# Reading mutations in an antibody Fv against a DUF1871 protein

The target is a DUF1871 domain-containing protein from Planctomycetaceae.

Target sequence: MKLNIENRKYEFVLRSLHERWDPIGIYSEDAPYDEYARYASGVIKLLELGSQVNEIYDYLFSVETLSIGLKGDPKRTLEFAEWIKDSYSDEFK

Starting Fv, numbered sequentially along each chain: VH: EVQLVESGGGLVQPGGSLRLSCAASGFTLASYGMHWVRQAPGKGLEWVASIILVEDLIYYADSVKGRFTISADTSKNTAYLQMNSLRAEDTAVYYCARGLSVIVFDYWGQGTLVTVSS VL: DIQMTQSPSSLSASVGDRVTITCRASQSIDYKLAWYQQKPGKAPKLLIYSATTLQSGVPSRFSGSRSGTDFTLTISSLQPEDFATYYCQQFFNNTATFGQGTKVEIK

This is the structural model for those sequences.
């Protein structure tokens, strides 16, 4: 009641980015959800467009390697892209 | 397969206008960024404009601000460059290119020639 | 604005040579630099991004490095298909600036 669907979608994706993807490795149980917050809206946009897993992967891998500047982990990032596409669909069907 | 096809180039007089199109296939335009990079005959590469659709961001090179407008029609999977107040120094091959969350160009079209001459 | 000074403007080399091309940024750009290859009459092709990371499908003879604001593209053993013009490009501050290019010619 207090949160609309858009806020619930944002919180779901924000938590998923920190708890399940976390390419930097900064998540802990008490950590704030602030490191990946700027990418949550982009991920939501891709999910709402019905983007394919490879398109979600391309965005996340570019964040990892170009925006953050890490070497990148293709396997983990692909697995997360697969997981978030399925989980988001199930959660907000 | 990712393909980008530019069109709309041609001969135009100084002060004139021209609209370039970049038809994308093999990917959903809305999930990526699209960019224009130009190359004057015998010269190097010059970035012109970017639209990063995933993040709803638009950027222009200083040399074209106020004269050029980048846009996209996601229903047609096509990006555009509206070029106004054209000058002789705008003469170049104009490439469209795909990018992601930043201004880096992983796929390029074949280019379309714009000639600005009296 | 960020200026990219690329050197040399051209070089001549033989197949098998080690080739080194440099770019200097006018200010710190962190690792936000890409390298492109362009053959005559063709669109450029991305080789390296984030200063050191090879794009998928690019041969391992290409490598990138950074020392402060100096960036280097190295071709460890030049092949016939590597004769081309190479450009560096910064992508710091949501802008893009190319170096002027380095033409690699057959000796």
């Amino acid at each position: 009641m207090k949160l609309n669907i858009e806020n619930r979608k944002y919180e779901f994706v924000l938590r998923s980015l920190h708890e399940r993807w976390d390419p930097i490795g900064i998540y802990s149980e008490d950590a704030p959800y602030d490191e990946y917050a700027r990418y949550a809206s982009g991920v939501i946009k891709l999910l709402e467009l019905g983007s394919q897993v490879n398109e979600i992967y391309d965005y996340l891998f570019s964040v990892e390697t170009l925006s953050i500047g890490l070497k990148g982990d293709p396997k983990r990032t692909l697995e997360f892209a697969e997981w978030i596409k399925d989980s988001y669909s199930d959660e907000f069907k | 397969e990712v393909q980008l096809v530019e069109s709309g180039g041609g001969l135009v007089q100084p002060g004139g206008s021209l609209r370039l199109s970049c038809a994308a296939s093999g990917f959903t335009l809305a999930s990526y960024g699209m960019h224009w990079v130009r190359q004057a005959p015998g010269k190097g590469l010059e970035w012109v404009a970017s639209i990063i659709l995933v993040e709803d961001l638009i950027y222009y090179a200083d040399s074209v601000k106020g004269r050029f407008t980048i846009s996209a029609d996601t229903s047609k999977n096509t990006a555009y460059l509206q070029m106004n107040s054209l000058r002789a120094e705008d003469t170049a091959v104009y490439y469209c290119a795909r990018g992601l969350s930043v201004i880096v160009f992983d796929y390029w079209g074949q280019g379309t020639l714009v000639t600005v001459s009296s | 604005d960020i200026q990219m000074t690329q050197s040399p403007s051209s070089l001549s080399a033989s197949v098998g040579d080690r080739v080194t091309i440099t770019c200097r940024a006018s200010q710190s750009i962190d690792y936000k630099l890409a390298w492109y290859q362009q053959k005559p009459g063709k669109a450029p092709k991305l080789l390296i991004y984030s200063a050191t990371t090879l794009q998928s499908g690019v041969p391992s003879r290409f490598s990138g490095s950074r020392s402060g604001t100096d960036f280097t593209l190295t071709i460890s053993s030049l092949q016939p298909e590597d004769f081309a013009t190479y450009y560096c490009q910064q992508f710091f501050n949501n802008t893009a600036t190319f170096g002027q290019g380095t033409k690699v010619e057959i000796k």

Nothing here is measured: every structure and every effect on binding is a model's prediction.

## 1. VH Val54→Ser and VH Asp56→Tyr

How do VH Val54→Ser and Asp56→Tyr change affinity for the target?

Prediction: They probably lower it sharply.

In the parent sequence, the best design so far, these CDR-H2 residues do different jobs. Val54 rests against target Gly42, Leu46 and Tyr59, while Asp56 forms a salt bridge with target Lys45. The candidate has no reliable pose. Serine offers less nonpolar surface and tyrosine lacks the negative charge, so either mutation could be responsible.

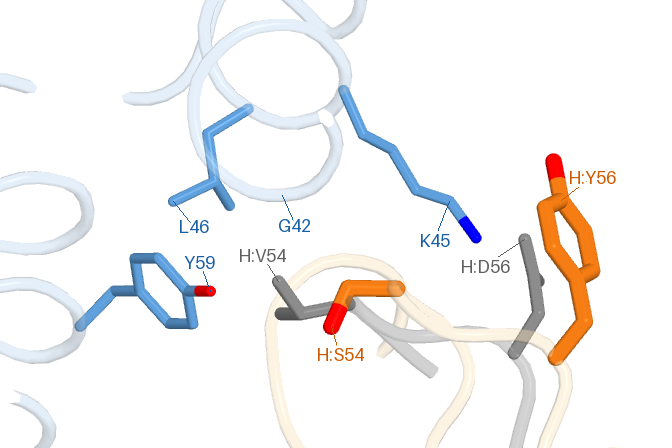
VH Val54→Ser and Asp56→Tyr are laid onto the parent's pose near target Gly42, Lys45, Leu46 and Tyr59, with old side chains gray, new ones orange and target residues blue. Throughout, dashed lines are the polar contacts of just the one model drawn; the text goes by what most predictions agree on, which may be fewer bonds.

## 2. VH Leu53→Gly

I need a binder at least as good as the parent sequence. Does VH Leu53→Gly clear that bar?

Prediction: No, it falls short.

Leu53 in CDR-H2 hydrogen-bonds to target Lys45 through its backbone. Glycine keeps those backbone atoms, yet the model cannot place this candidate with confidence. The added flexibility may unsettle the loop that presents them.

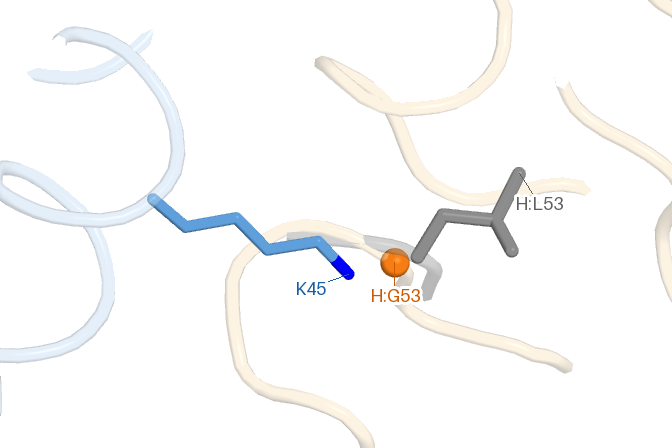
VH Leu53→Gly is shown with target Lys45.

## 3. VH Tyr32→Leu

Briefly: VH Tyr32→Leu and binding?

Prediction: Impairs it.

Tyr32 in CDR-H1 lies against target Glu55 and Asp58 and hydrogen-bonds to Asp58. With leucine, the pose is uncertain. Leucine has neither the flat ring nor the hydroxyl, which probably makes it a poor partner for this acidic stretch of helix.

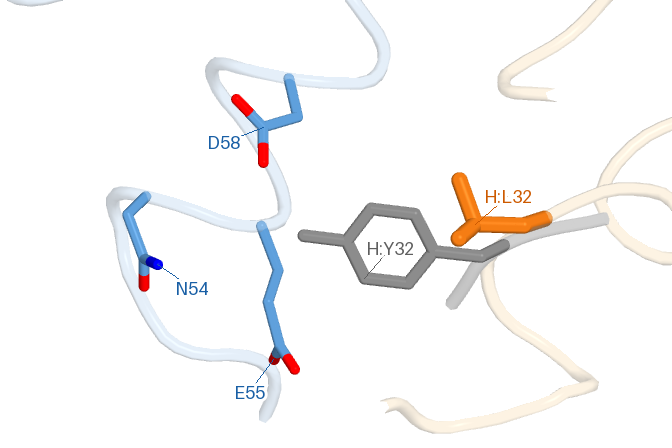
VH Tyr32→Leu is shown with target Asn54, Glu55 and Asp58.

## 4. VL Tyr49→Arg

Quick sanity check on VL Tyr49→Arg: gain, loss, or wash?

Prediction: Wash.

This framework position touches target Leu66 with either residue. Arginine's long hydrocarbon stem can plausibly stand in for the ring. The starting design remains the parent.

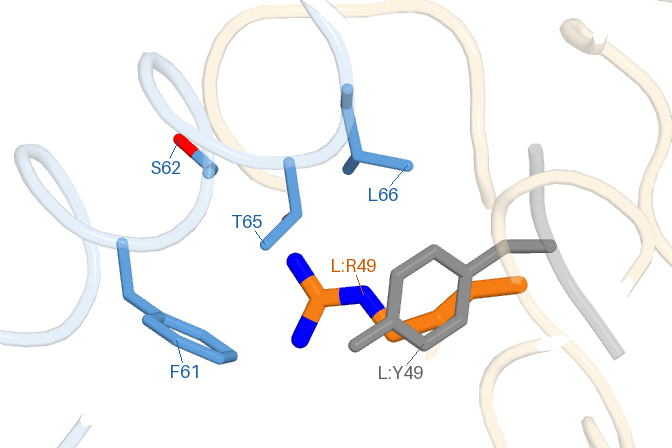
VL Tyr49→Arg is shown with target Phe61, Ser62, Thr65 and Leu66.

## 5. VH Leu100→Val

How does VH Leu100→Val change affinity for the target?

Prediction: It probably raises it substantially.

In CDR-H3, Leu100 sits against target Asp58 and Ser62, whereas valine meets Tyr59 and Ser62. The shorter side chain trades a charged neighbor for an aromatic one and may let the loop seat better.

Other contacts shift too. VL Tyr31 gains hydrogen bonds to the backbone of target Ser67, Ile68 and Gly69, while VH Ser101 and VL Lys32 lose theirs to Ser67. This candidate becomes the parent sequence.

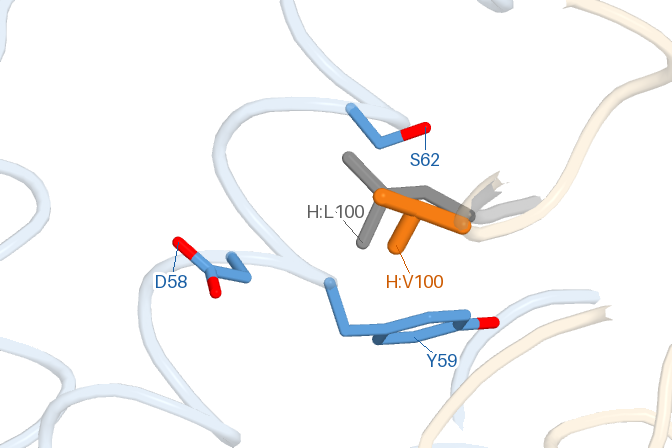
VH Leu100→Val is shown with target Asp58, Tyr59 and Ser62.

## 6. VH Glu55→Gln and VH Val100→Thr

Does a candidate with VH Glu55→Gln and Val100→Thr at least match the parent sequence?

Prediction: No, it binds less well.

In CDR-H2, Gln55 preserves the glutamate's packing and hydrogen bond with target Tyr59. Thr100 hydrogen-bonds to target Ser62 but leaves Tyr59 for Asp58, recalling the earlier leucine. VH Ser31 also gains a hydrogen bond to target Glu55. Losing nonpolar contact with Tyr59 may outweigh the new bonds, though the charge removed at VH position 55 could also matter.

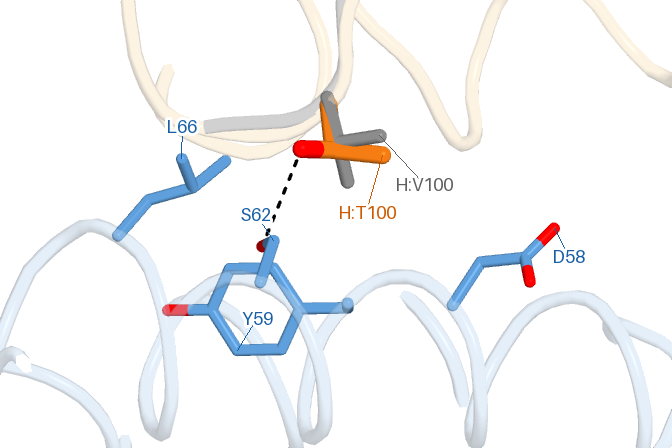
VH Val100→Thr is shown with target Asp58, Tyr59, Ser62 and Leu66.

## 7. VH Asp56→Ser and VL Ser50→Ala

Briefly: VH Asp56→Ser plus VL Ser50→Ala, and binding?

Prediction: They impair it severely.

VH Ser56 gives up the salt bridge to target Lys45. In CDR-L2, Ala50 still touches target Thr65 but cannot make serine's hydrogen bond to its backbone.

Elsewhere, VH Val100 and Ser101 lose their packing with target Tyr59, and VH Asp106 comes close to the like-charged target Asp58. Removing polar anchors on both chains may let the Fv slip, but their separate costs are unknown.

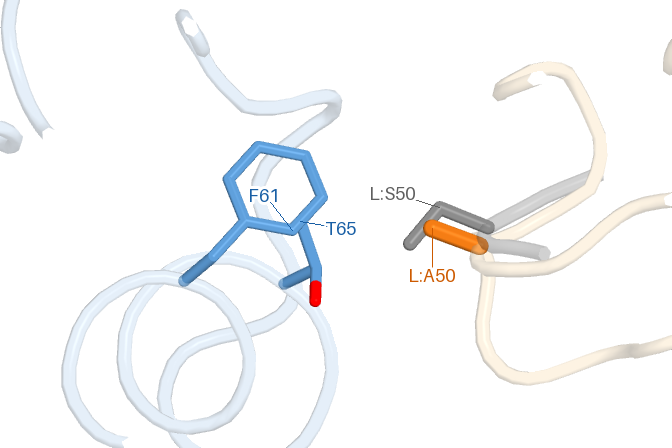
VL Ser50→Ala is shown with target Phe61 and Thr65, with the parent laid onto the new pose.

## 8. VL Tyr31→Asn

Is VL Tyr31→Asn a gain, a loss, or a wash?

Prediction: A wash.

Tyr31 in CDR-L1 hydrogen-bonds to the target backbone from Ser67 to Gly69 and lies against Ile68 and Gly69. Asparagine keeps only the bond to Gly69. However, VL Lys32 recovers its bond to the target Ser67 backbone, which may compensate. The parent keeps tyrosine.

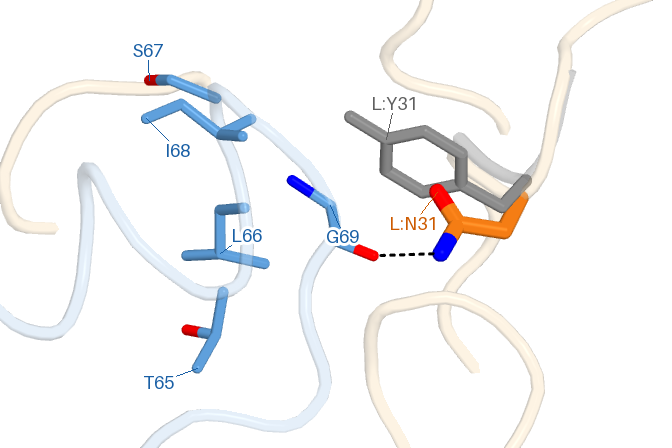
VL Tyr31→Asn is shown with target Thr65 through Gly69.

## 9. VH Tyr32→Asn

What does VH Tyr32→Asn do to affinity?

Prediction: It probably lowers it a great deal.

Asparagine makes no lasting contact with the target, so the packing on Glu55 and Asp58 and the hydrogen bond to Asp58 disappear. Together with the leucine result, this suggests that the site needs tyrosine's combination of reach, ring and polar tip.

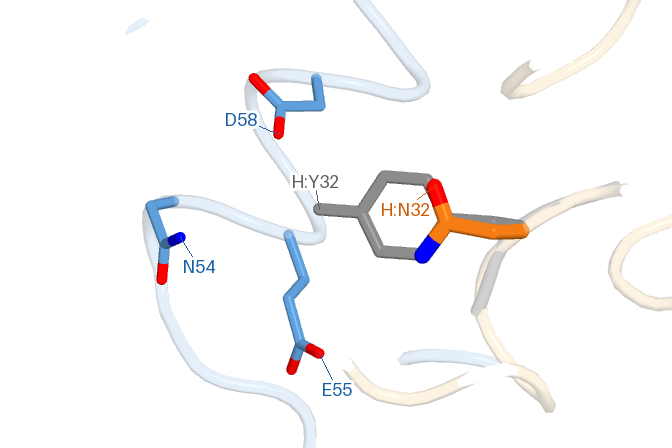
VH Tyr32→Asn is shown with target Asn54, Glu55 and Asp58.

## 10. VH Thr28→Tyr and VH Ser31→Leu

I want to do at least as well as the parent sequence. Do VH Thr28→Tyr and Ser31→Leu clear that bar?

Prediction: No, they fall far short.

In CDR-H1, Thr28 hydrogen-bonds to target Glu55 through both side chain and backbone. Ser31 touches that glutamate and hydrogen-bonds to Ser51 in a target loop. No dependable pose emerges for the candidate. Both replacements are larger and may crowd a close polar fit, though the pair cannot show which matters more.

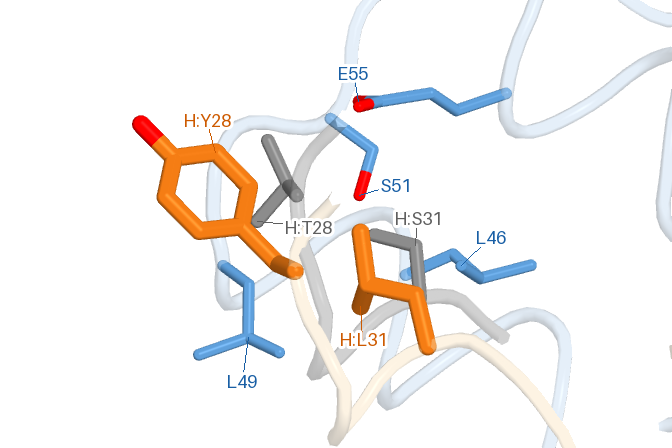
VH Thr28→Tyr and Ser31→Leu are shown with target Leu46, Leu49, Ser51 and Glu55.

## 11. VH Leu29→Ile and VH Ser101→Asn

In short: VH Leu29→Ile plus Ser101→Asn, and binding?

Prediction: They improve it.

Position 29 in CDR-H1 has no steady hold on the target with either residue. In CDR-H3, Asn101 keeps serine's packing on target Tyr59 and hydrogen bond to Ser62, and adds a bond to Ser67. VL Tyr31 also gains one to the target Leu66 backbone.

The longer amide plausibly bridges the target serines, although Ile29 could help indirectly by shaping its loop. Both mutations pass into the new parent sequence.

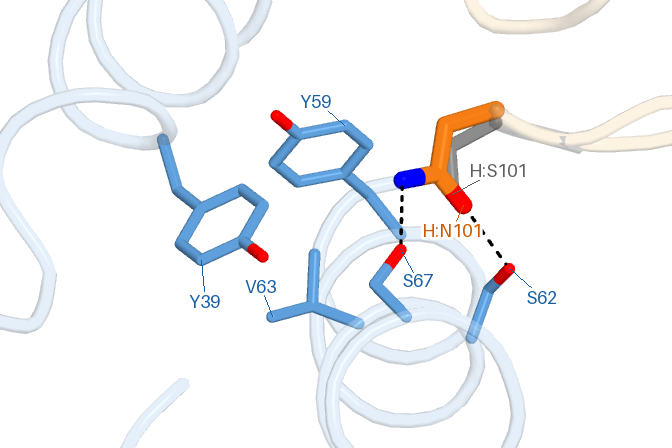
VH Ser101→Asn is shown with target Tyr39, Tyr59, Ser62, Val63 and Ser67.

## 12. VH Ser31→Ile

Quick check on VH Ser31→Ile: gain, loss, or wash?

Prediction: A large loss.

Isoleucine reaches target Leu46 and still touches Glu55, but gives up the hydrogen bond to Ser51. VH Thr28 loses its side-chain bond to target Glu55, and VH Tyr32 stops packing there. The branched side chain probably pushes its CDR-H1 neighbors out of position.

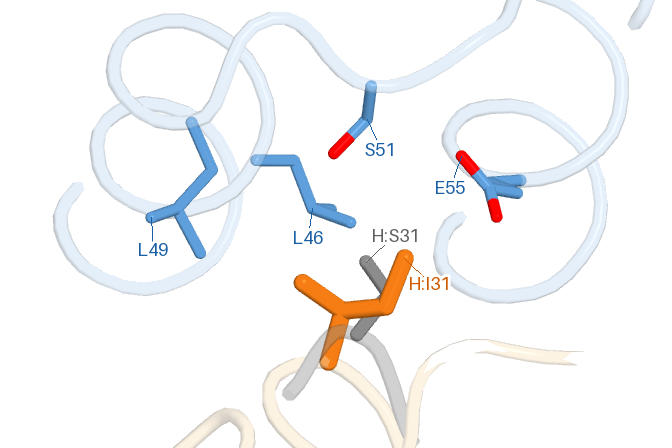
VH Ser31→Ile is shown with target Leu46, Leu49, Ser51 and Glu55.

## 13. VH Val104→Met

How does VH Val104→Met change affinity for the target?

Prediction: It probably lowers it.

Val104 in CDR-H3 only grazes target Leu66, while methionine makes fuller contact. That pairing looks chemically suitable, so the contacts do not explain the loss. Valine's branching may help the loop hold its shape.

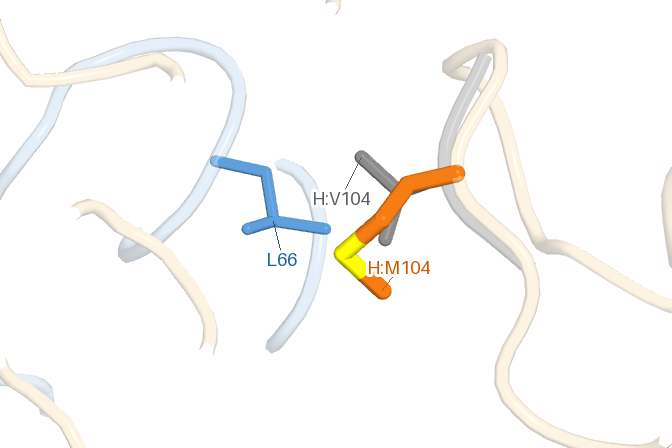
VH Val104→Met is shown with target Leu66.

## 14. VL Tyr49→Phe

Does VL Tyr49→Phe meet the standard set by the parent sequence?

Prediction: Yes, it roughly matches it.

Phenylalanine keeps the contact with target Leu66, which VL Tyr31 now touches too. As with arginine, the result suggests that nonpolar surface is enough here and tyrosine's hydroxyl adds little. The parent is unchanged.

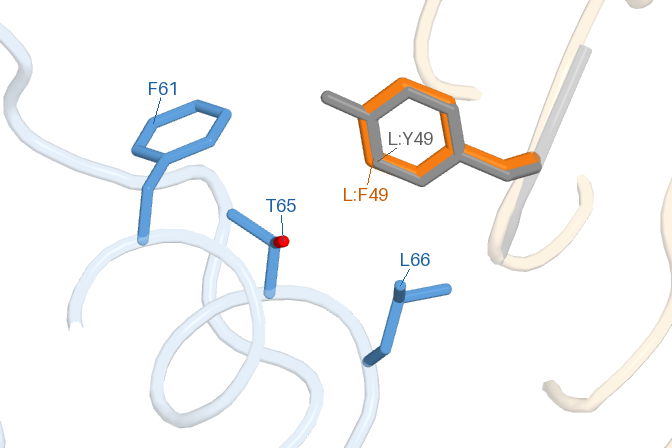
VL Tyr49→Phe is shown with target Phe61, Thr65 and Leu66.

## 15. VL Tyr31→Arg

Briefly: VL Tyr31→Arg and binding?

Prediction: No real effect.

Tyrosine's hydrogen bonds to the target backbone from Leu66 to Gly69 vanish, and arginine merely brushes Gly69. Once again VL Lys32 bonds to the target Ser67 backbone, perhaps making up the difference. A residue with extensive contacts can still be replaceable. The mutation is not carried forward.

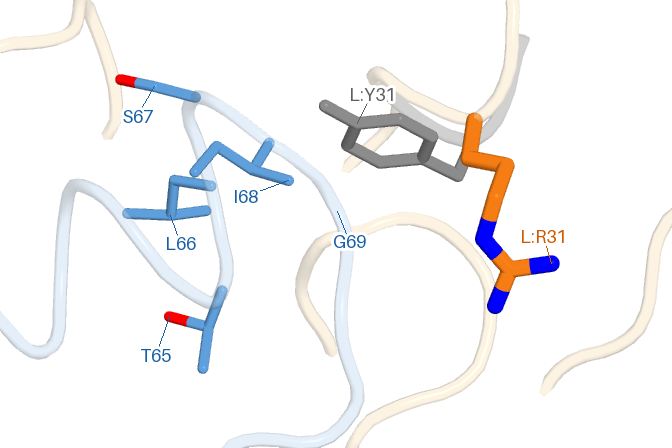
VL Tyr31→Arg is shown with target Thr65 through Gly69.

## 16. VH Ala30→Phe

Gain, loss, or wash for VH Ala30→Phe?

Prediction: A heavy loss.

Ala30 in CDR-H1 lightly touches target Lys45 and Leu49, and phenylalanine presses against both. CDR-H2 adjusts: the backbone hydrogen bond to target Lys45 moves from VH Leu53 to Val54, which also picks up target Gly42. The ring may be too large for the gap, disturbing the neighboring loop.

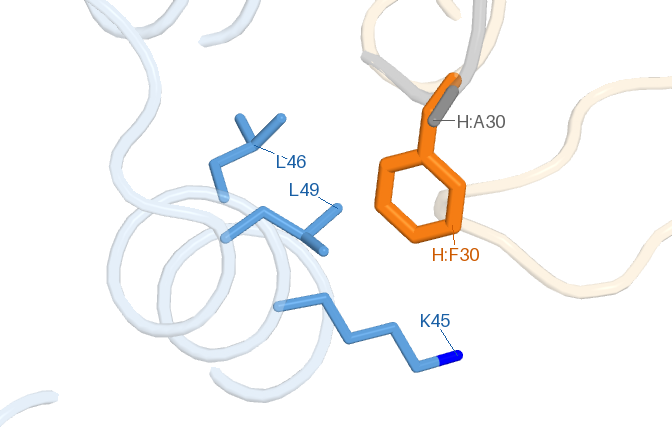
VH Ala30→Phe is shown with target Lys45, Leu46 and Leu49.

## 17. VH Ser31→Ala and VL Tyr31→Gln

How do VH Ser31→Ala and VL Tyr31→Gln change affinity?

Prediction: They probably leave it about the same.

VH Ala31 loses the hydrogen bond to target Ser51 but stays against Glu55. VL Gln31 retains only packing on target Gly69, and VL Lys32 again bonds to the Ser67 backbone. Unless the mutations offset each other, the contrast with isoleucine suggests that small size matters more than a hydroxyl at VH position 31. Neither mutation is kept.

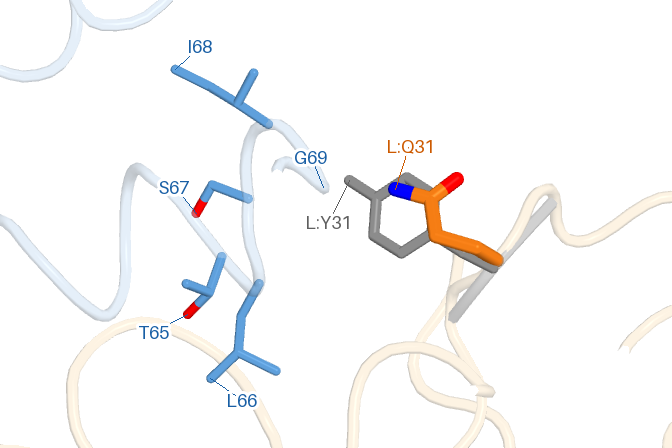
VL Tyr31→Gln is shown with target Thr65 through Gly69.

## 18. VH Asn101→Leu

I need a binder no worse than the parent sequence. Does VH Asn101→Leu qualify?

Prediction: No, it misses by a wide margin.

Leucine nestles against target Tyr39, Tyr59 and Val63 but cannot hydrogen-bond to Ser62 or Ser67. VH Glu55 also loses its packing on target Tyr59, and VL Tyr31 its bonds to the Leu66 and Ser67 backbone. Despite the hydrophobic surroundings, the target serines appear to need a polar partner.

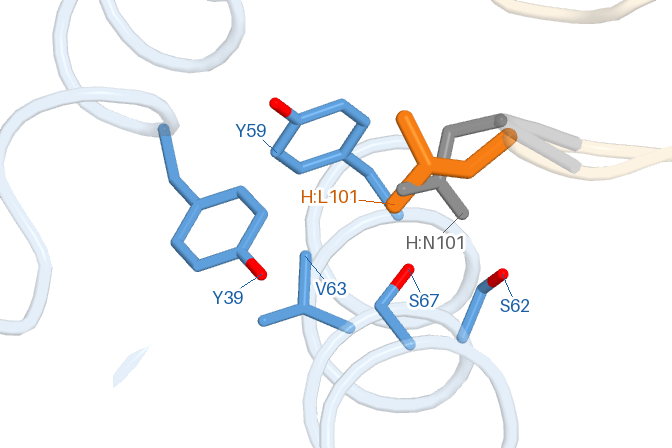
VH Asn101→Leu is shown with target Tyr39, Tyr59, Ser62, Val63 and Ser67.

## The resulting design

The best design is candidate 11, carrying VH Leu29→Ile, Leu100→Val and Ser101→Asn. It is predicted to bind far better than the starting Fv, with a confidently modelled interface.

Final sequence: VH: EVQLVESGGGLVQPGGSLRLSCAASGFTIASYGMHWVRQAPGKGLEWVASIILVEDLIYYADSVKGRFTISADTSKNTAYLQMNSLRAEDTAVYYCARGVNVIVFDYWGQGTLVTVSS VL: DIQMTQSPSSLSASVGDRVTITCRASQSIDYKLAWYQQKPGKAPKLLIYSATTLQSGVPSRFSGSRSGTDFTLTISSLQPEDFATYYCQQFFNNTATFGQGTKVEIK

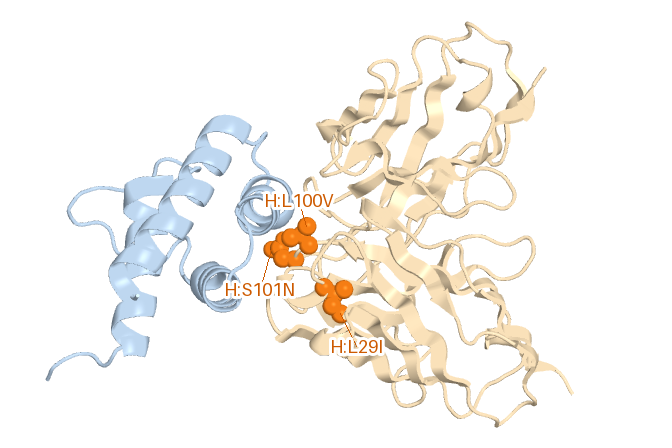
The final complex is shown with the target pale blue, the binder pale orange and the side chains that differ from the start as orange spheres.

## What this target wants from a binder

The predictions favor a close fit along the target helix carrying Glu55, Asp58, Tyr59 and Ser62. VH position 100 does best with compact, nonpolar valine against Tyr59. VH position 101 favors a polar side chain, with asparagine reaching target Ser62 and Ser67. VH position 32 favors tyrosine for target Glu55 and Asp58, and VH positions 30 and 31 favor small residues.

Near target Lys45, the predictions favor keeping VH Leu53. They also support retaining VH Thr28, Val54, Glu55 and Asp56 and VL Ser50, although these are changed only in pairs. VH Val102 and VL Phe91 cover target Leu66 but are untested. There is more freedom at VL position 49, which accepts tyrosine, phenylalanine or arginine, and at VL position 31.

The changes to avoid are bulk at VH positions 30 and 31, leucine at VH position 101, methionine at VH position 104, and smaller substitutes for VH Tyr32. Against this target, extra hydrophobic contact repeatedly comes with weaker predicted binding, especially when it displaces existing hydrogen bonds.